# Mutations in a nanobody designed against a bacterial DNA polymerase

The starting design was a 119-residue nanobody (VHH) modelled against helices and strands of a bacterial DNA-directed DNA polymerase. The target sequence may represent a single domain of that enzyme.

Target sequence: MKFVAFDIETTGTVAGVDRIVELGGVAFENGQPVGRFSTLVNPMIPIPIGASRVNGITDDMVVGQPTIDKVLPDFAEFCGDLPLVAHNSPFDSQFLTSDIKLFEAPAPRGTVLDTLPVARKVFPGLLNYKLETLINHLAIEKTHFHRAEADAAYCGQLFIKILEKMGGNVGVENILALMGRPEFRFPQIIPSPKQLSLLGL

Starting nanobody: QWQLVESGGGLVQAGGSLRLSCTASGFTFSDRTKGWYRQTAGNEREWVAFIFRHGTITYADSVKGRFTISRDNAKNTVYLQMNSLKPEDTAVYYCATRLSPGFLGDYYWGQGTPVTVSS

Folding the sequences together gives this model.
């Protein structure tokens, strides 16, 4: 399966209130990472010290970095129509959806899959299903990627382990069945003429 | 007719520098995602550096900090400045632009420019 694993870092936990400060994606083909998307994002507000302590991203790191409205069209292009994969995907999806709507931005077109509920079913009996716990349980090699890119890569490797455990010919429908919730896709907004000019379209 | 023409390749000693250029003709480069792939003998092409339409830049880990991608929209050209070159950077370097959505979608390719880094 070809897919894009993705992850975000934020100023807090509330979509529509807190803002993205990093977006990472890793494209996988034939079980191998073949492309990377990684950028810091200027949230245009101060980053709370509590968030910086968690993700290591400070105000001076995001000065001069693109704002989310510049990043979203490029991320959408990176993803195309490939399936997307995240660990606890409602978190990342809610943040991205909020900004897609706010800026009338292009969005990835593929179905969003969640490794969290699937890992609970495929690898039962763990203490918890945090990404780090699963990485250690499955002996997935640690990488030297940046924060969001690193977690995206780990999520992609976890998804490969899930596919291996489920056996051959595993498709998106099989993963959706295990997730136990409706298929999610990002909204596809038709931009206004002013917004098309800002996106360079 | 679309054309991508790479230049600037050649032989260089380890630790040296080269600047690759890729000029597009028959279409406008400025509104497209473009960049560089490379290929060693017997291997698949691997991405090196890309500039997306809205300015996001990505690098392969093996070249981060050593290579810099840039563009000149007025000249319909993308550049790759390659510094601190290593023998493992020896490859044919291809200019590419995206034809379809997705990083794994279709690309339009140049002819390639060989780079040899001697120890």
């Amino acid at each position: 399966m070809k897919f894009v694993a993705f992850d975000i870092e934020t100023t807090g936990t509330v979509a529509g209130v807190d803002r993205i400060v990093e977006l990472g994606g890793v494209a996988f083909e034939n079980g191998q990472p073949v492309g990377r998307f990684s950028t810091l994002v200027n949230p245009m507000i101060p980053i709370p010290i509590g968030a910086s302590r968690v993700n290591g991203i400070t105000d001076d790191m995001v000065v001069g970095q693109p704002t989310i409205d510049k990043v979203l069209p490029d991320f959408a292009e990176f993803c195309g129509d490939l399936p997307l994969v995240a660990h606890n995907s409602p978190f990342d999806s809610q943040f991205l959806t909020s900004d897609i709507k706010l800026f009338e931005a292009p969005a990835p077109r593929g179905t969003v899959l969640d490794t969290l509920p699937v890992a609970r079913k495929v690898f039962p009996g763990l203490l918890n299903y945090k990404l780090e716990t699963l990485i250690n349980h499955l002996a997935i090699e640690k990488t030297h990627f940046h924060r969001a890119e690193a977690d995206a890569a780990y999520c992609g490797q976890l998804f490969i382990k899930i596919l291996e455990k489920m056996g051959g010919n595993v498709g998106v429908e099989n993963i959706l069945a295990l997730m136990g919730r409706p298929e999610f896709r990002f909204p596809q907004i038709i931009p206004s003429p002013k917004q098309l000019s800002l996106l360079g379209l | 007719q679309w054309q991508l023409v790479e230049s600037g390749g050649g032989l260089v000693q380890a630790g040296g520098s080269l600047r690759l250029s890729c000029t597009a003709s028959g279409f406008t480069f400025s509104d497209r995602t473009k960049g560089w792939y490379r290929q060693t003998a017997g291997n698949e092409r691997e991405w090196v550096a890309f500039i997306f339409r809205h300015g996001t830049i990505t690098y392969a880990d093996s070249v981060k900090g050593r290579f810099t991608i840039s563009r000149d929209n007025a000249k319909n050209t993308v550049y790759l400045q390659m510094n601190s070159l290593k023998p493992e950077d020896t490859a044919v370097y291809y200019c590419a632009t995206r034809l379809s959505p997705g990083f794994l979608g279709d690309y339009y390719w140049g002819q390639g420019t060989p780079v040899t880094v001697s120890s």

All structures were predictions, and computation rather than experiment decided whether a mutation strengthened binding, weakened it or left it unchanged. Residues are numbered sequentially along each chain, not by an antibody scheme.

In CDR2, Phe52 lay against target Phe37, Asp74, Glu77 and Phe78, while the nanobody's His54, Gly55 and Thr56 hydrogen-bonded to Asp74. Target Glu77 formed a hydrogen bond with Thr33 of CDR1 and a salt bridge with Arg98 of CDR3. Further along CDR3, Phe103 rested on target Val34, Gly35 and Phe78, and Leu104 met target Lys2, Glu29 and Leu82. Framework Trp47 covered target Gly35 and Arg36. Each candidate was made from, and compared with, the best design at that point, termed the parent sequence.

1. Thr33Asn + Arg98Gly was predicted to diminish binding, and the starting design remained the parent sequence. Neither new residue made steady contact with the target, so both the hydrogen bond and the salt bridge to target Glu77 disappeared. The backbone hydrogen bond from binder Phe103 to target Phe78 was among the losses elsewhere. A looser hold on Glu77 was a plausible cause, although this candidate could not separate the two mutations.

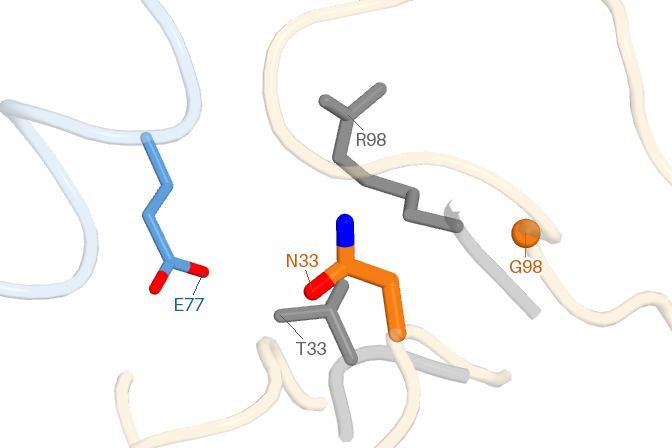
Thr33Asn + Arg98Gly beside target Glu77, with old side chains in gray, new ones in orange and the target in blue. Dashes in these pictures mark polar contacts in a single prediction; the text follows the consensus of the predictions, so the two can differ.

2. With Thr33Asn alone, predicted affinity fell sharply, and the candidate was discarded. The threonine had hydrogen-bonded to target Glu77, whereas the asparagine variant could not be placed reliably on the target. A longer amide may not reproduce the geometry of the hydroxyl. The contacts did not explain why the penalty was milder when Arg98Gly was also present.

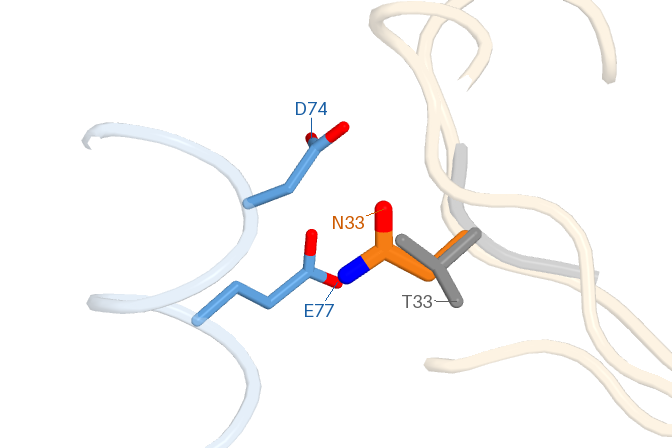
Thr33Asn superimposed on the parent pose, with target Asp74 and Glu77.

3. The Thr33His + Phe52Tyr candidate was predicted to bind far worse and was dropped. No dependable binding mode emerged. Both original residues had contacted target Glu77, and Phe52 also touched target Phe37, Asp74 and Phe78. An imidazole in place of the small threonine, or a hydroxyl added near the aromatic patch, could have disturbed this shared site, but neither was tested alone.

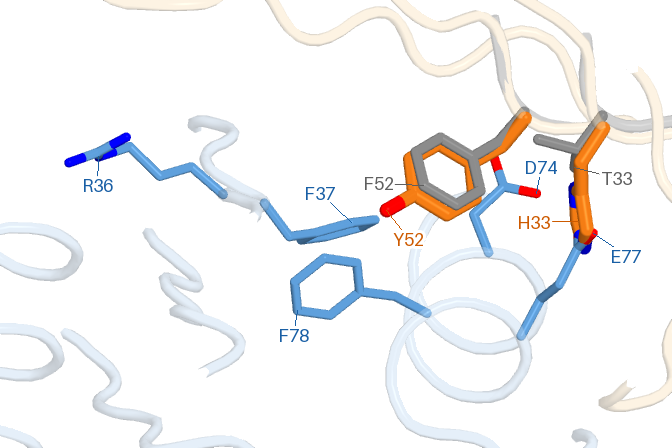
Thr33His + Phe52Tyr overlaid on the parent pose, with target Arg36, Phe37, Asp74, Glu77 and Phe78.

4. His54Ala was predicted to boost binding and became part of the parent sequence. Histidine had lain against target Pro73, Asp74 and Leu199, with side-chain hydrogen bonds to Asp74 and the Leu199 backbone. Alanine kept only the hydrogen bond from its own backbone to Asp74, and binder Pro101 lost contact with target Arg109. These losses did not account for the gain; possibly the smaller residue let the loop settle around Asp74 with less strain.

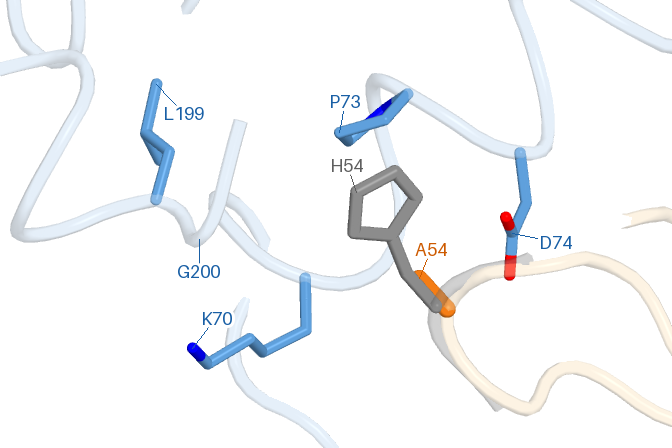
His54Ala with target Lys70, Pro73, Asp74, Leu199 and Gly200.

5. Predicted affinity fell with Thr58Ser, so threonine was retained. Serine preserved the hydrogen bond from this CDR2 position to the backbone of target Arg36 but gave up the packing against target Arg36 and Phe37. Since the two residues differ by a methyl group, that small nonpolar contact with the strand appeared to be useful.

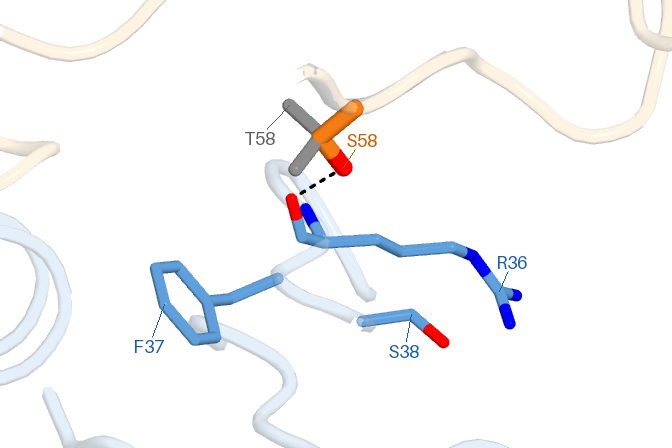
Thr58Ser next to target Arg36, Phe37 and Ser38.

6. Phe52Asn was predicted to diminish binding greatly and was not kept. The parent's phenyl ring had nestled against target Phe37, Asp74 and Phe78, while the mutant's position on the target was uncertain. A short, polar amide was probably a poor cover for the two target phenylalanines.

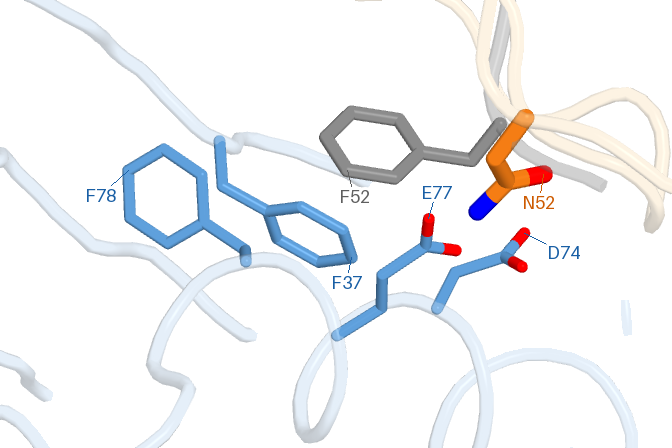
Phe52Asn placed on the parent pose, with target Phe37, Asp74, Glu77 and Phe78.

7. For Arg53Ser + Phe103Leu, predicted affinity fell steeply, leaving the parent sequence unchanged. Binder Arg53 had formed a salt bridge with target Glu77. Binder Phe103 had contacted target Ala27, Val34, Gly35 and Phe78, with a backbone hydrogen bond to the last. The double mutant yielded no trustworthy complex, and the loss of the charge, the aromatic ring or both could have been responsible.

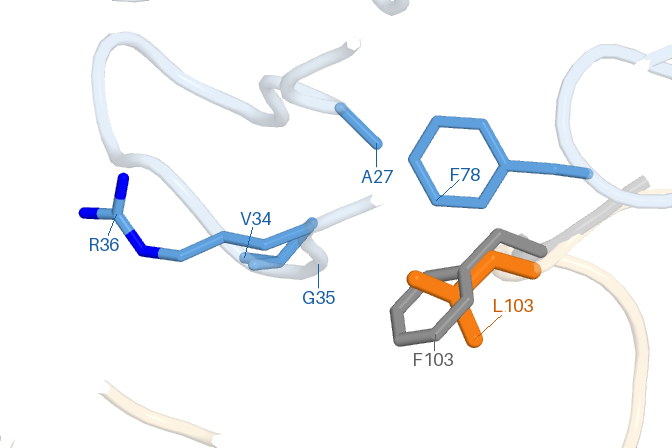
The Phe103Leu mutation with target Ala27, Val34, Gly35, Arg36 and Phe78.

8. The Thr56Tyr candidate was predicted to bind worse and was set aside. Tyrosine still touched target Phe37 and Asp74, kept the backbone hydrogen bond to Asp74 and added a bond to the backbone of target Ser38. However, threonine's side-chain bond to Asp74 and its contact with target Thr39 were lost. Binder Trp47 also left target Gly35 and Arg36, and binder Phe52 traded target Phe37 for Glu77, suggesting that the large ring disturbed its neighbours.

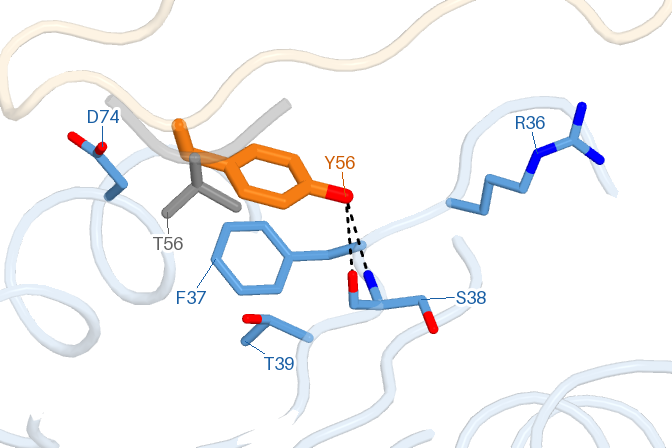
Thr56Tyr with target Arg36, Phe37, Ser38, Thr39 and Asp74.

9. Phe52Arg caused a large fall in predicted affinity and was rejected. The ring that had met target Phe37, Asp74 and Phe78 was gone, and the nanobody had no well-defined placement. Although nearby target Asp74 and Glu77 might seem to invite a positive charge, the result suggested that aromatic packing mattered more here.

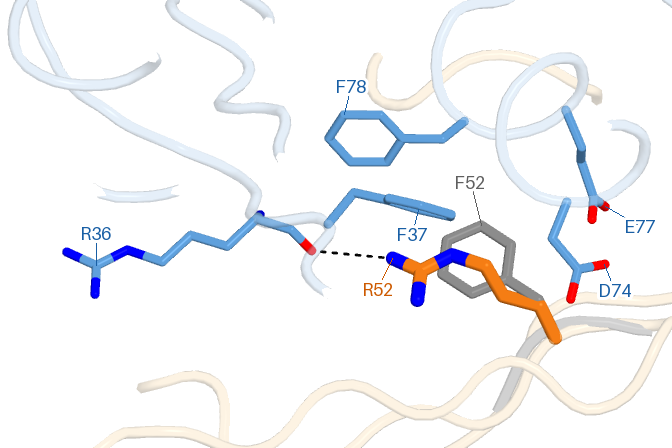
Phe52Arg among target Arg36, Phe37, Asp74, Glu77 and Phe78.

10. Predicted affinity rose with Phe52Trp, which joined His54Ala in the parent sequence. Tryptophan maintained the contacts with target Phe37, Asp74 and Phe78 and also reached Glu77, which phenylalanine had not done in the immediate parent. The broader indole probably covered more of the surface between strand and helix while preserving the aromatic character that asparagine and arginine lacked.

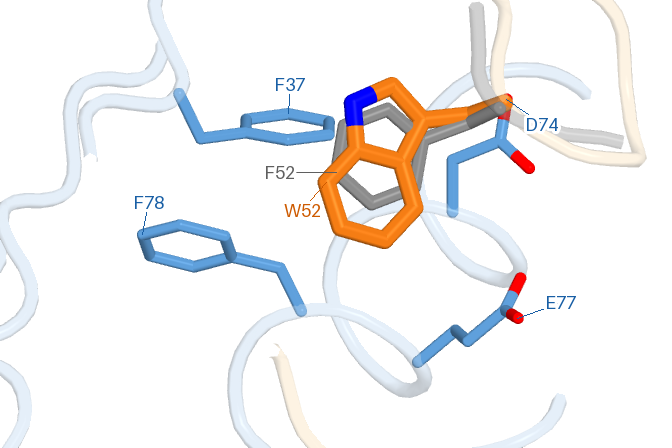
Phe52Trp with target Phe37, Asp74, Glu77 and Phe78.

11. With Ala54Val, the nanobody was predicted to bind much worse, and alanine stayed. The parent residue had hydrogen-bonded through its backbone to target Asp74, but the valine variant found no reliable orientation. Branching close to the backbone may have disfavored the loop shape needed for that bond. Size alone was an unlikely explanation, since the starting design had accommodated histidine.

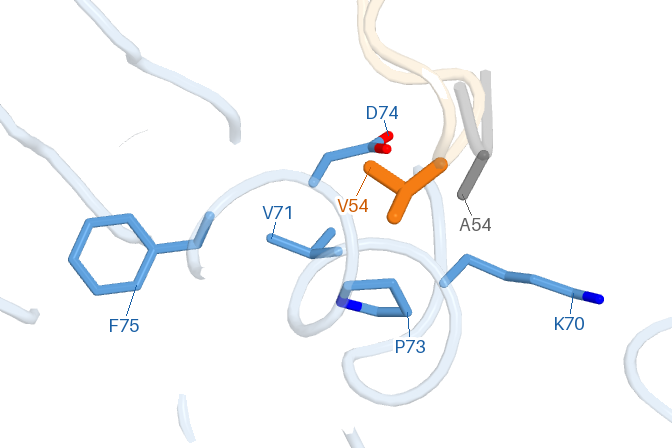
Ala54Val superimposed on the parent pose, with target Lys70, Val71, Pro73, Asp74 and Phe75.

12. Leu104Val was predicted to diminish binding severely and was not carried forward. Leucine had reached from CDR3 to target Lys2, Glu29 and Leu82, whereas the mutant complex was too uncertain for contacts to be assigned. Valine is also hydrophobic, so its shorter reach or different branching was the likelier problem.

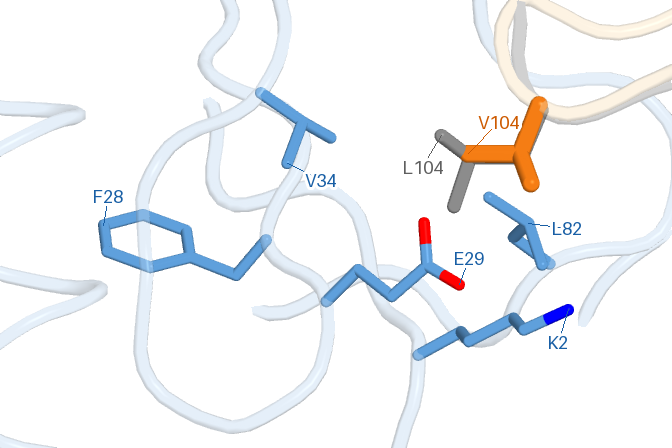
Leu104Val with target Lys2, Phe28, Glu29, Val34 and Leu82.

13. The Arg98Leu candidate was predicted to bind better and became the parent sequence. Arginine had both leaned against target Glu77 and formed a salt bridge with it; leucine kept only the packing. The charge pair was therefore dispensable in this background. A less flexible, nonpolar side chain may have met the glutamate's carbon atoms at a lower cost in ordering and desolvation.

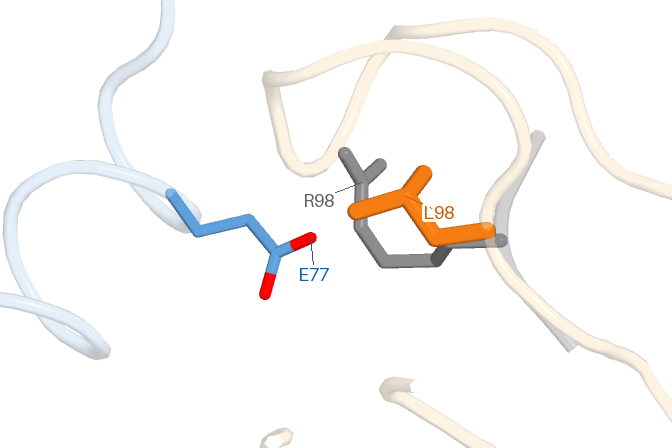
Arg98Leu beside target Glu77.

14. Asp31Thr + Ser100Gly was predicted to boost binding, and both mutations entered the parent sequence. In CDR1, Thr31 touched target Gly200, where aspartate had made no lasting contact. Binder position 100 had no steady partner before or after. Binder Leu104 exchanged target Glu29 for Ala27, and binder Gly102 lost its backbone hydrogen bond to target Glu77. The new contact, reduced negative charge near an acidic site or a more pliable CDR3 could each have helped, so neither mutation could be credited alone.

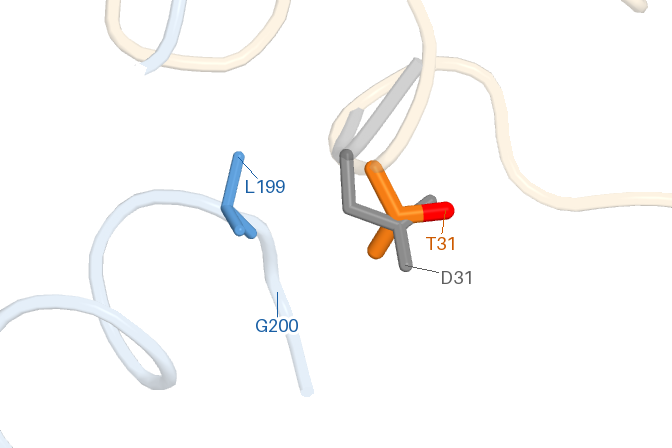
The Asp31Thr mutation with target Leu199 and Gly200.

15. With Thr58Ala + Gly102Met, predicted affinity fell far below that of the parent sequence, which was retained. Binder Thr58 had rested on target Phe37, and binder Gly102 had only grazed target Glu77, Phe78, Cys79 and Gly80. The candidate could not be positioned with any certainty. Alanine may have weakened the strand contact and methionine may have crowded the end of the helix, but their effects were not separated.

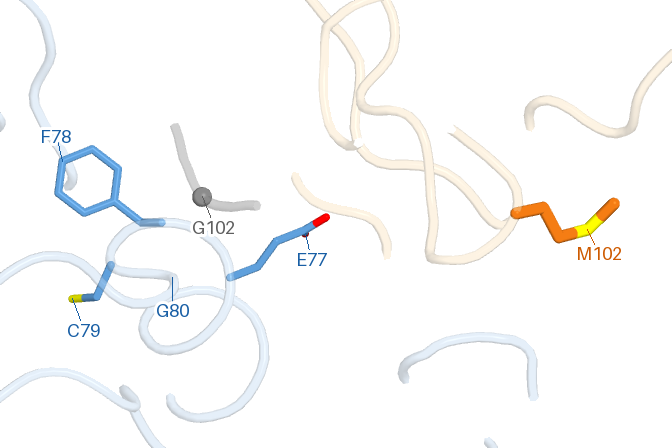
The Gly102Met mutation overlaid on the parent pose, with target Glu77, Phe78, Cys79 and Gly80.

16. The Ala54Asn candidate was predicted to bind far worse and was discarded. In this parent, alanine contacted target Leu198 in addition to making its backbone hydrogen bond to target Asp74. Asparagine gave no convincing arrangement of the two proteins. Alanine had now outperformed histidine, valine and asparagine, consistent with a position that worked mainly through its backbone and suited a minimal side chain.

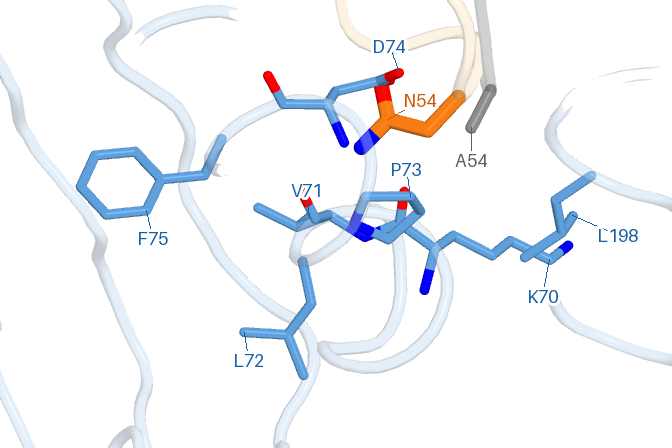
Ala54Asn placed on the parent pose, with target residues including Pro73, Asp74 and Leu198.

17. Thr58His was predicted to diminish binding greatly and was not adopted. Histidine kept the contact with target Phe37 and added a hydrogen bond to the backbone of target Ser38, but the nanobody shifted. Binder Thr31 lost target Gly200, and binder Trp47 lost target Gly35 and Arg36. As with Thr56Tyr, a larger residue appeared to gain a local bond at the expense of the wider fit.

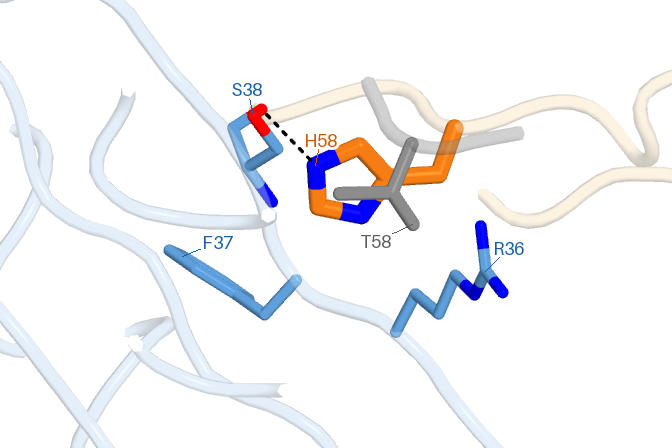
Thr58His next to target Arg36, Phe37 and Ser38.

18. Predicted affinity fell sharply with Gly102Leu, and the parent sequence stood. Where glycine had skimmed target residues Glu77 to Gly80, leucine pressed against target Phe78, and binder Ala54 gained contact with target Pro73. However, the backbone hydrogen bond from binder Phe103 to Phe78 was lost, as was the packing of framework Trp47 and Asp61 against target Gly35 and Arg36, respectively. A bulky side chain here probably kept the CDR3 backbone from approaching the helix closely.

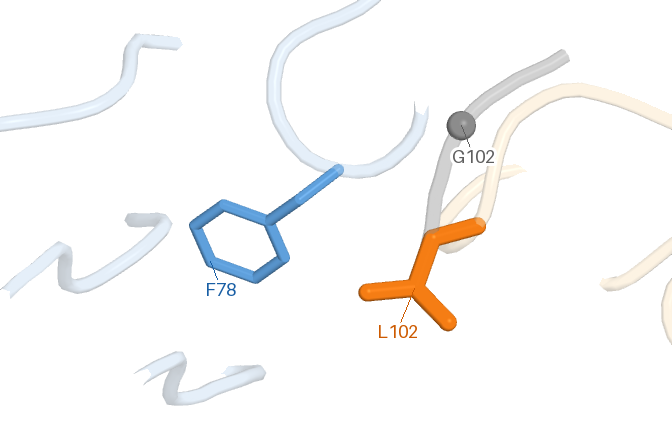
Gly102Leu beside target Phe78, with the parent nanobody superimposed on the candidate's pose.

The best design overall was candidate 14, which carried Asp31Thr + Phe52Trp + His54Ala + Arg98Leu + Ser100Gly. It was predicted to bind far better than the starting design, and its interface was modelled with confidence.

Final nanobody: QWQLVESGGGLVQAGGSLRLSCTASGFTFSTRTKGWYRQTAGNEREWVAFIWRAGTITYADSVKGRFTISRDNAKNTVYLQMNSLKPEDTAVYYCATLLGPGFLGDYYWGQGTPVTVSS

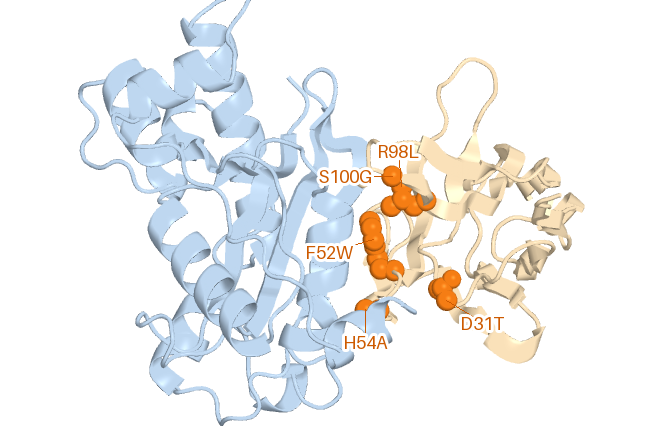
The whole final complex, with the target in pale blue, the nanobody in pale orange and side chains that differ from the start as orange spheres.

Overall, the predictions favored a binder that covered target Phe37 and Phe78 with aromatic side chains and supplied hydrogen bonds to target Asp74 and Glu77. Tryptophan was the best residue tried at binder position 52, where it touched all four. The backbone of binder residues 53 to 56 and the Thr56 hydroxyl held Asp74, with alanine preferred at position 54. Glu77 was served by a hydrogen bond from binder Thr33 and packing from Arg53 and Leu98, without a salt bridge in the final model. Binder Trp47 and Thr58 lay along the target strand, while Phe103 and Leu104 extended the nonpolar contact, although Phe103 was never mutated alone. Thr31 and Gly100 in the binder were supported only as a pair.

The predictions argued against asparagine or arginine at binder position 52, asparagine at 33, larger replacements for Ala54, and trimming Thr58 or Leu104. They also disfavored bulky residues at positions 56, 58 and 102, where new local contacts came with losses elsewhere in the interface.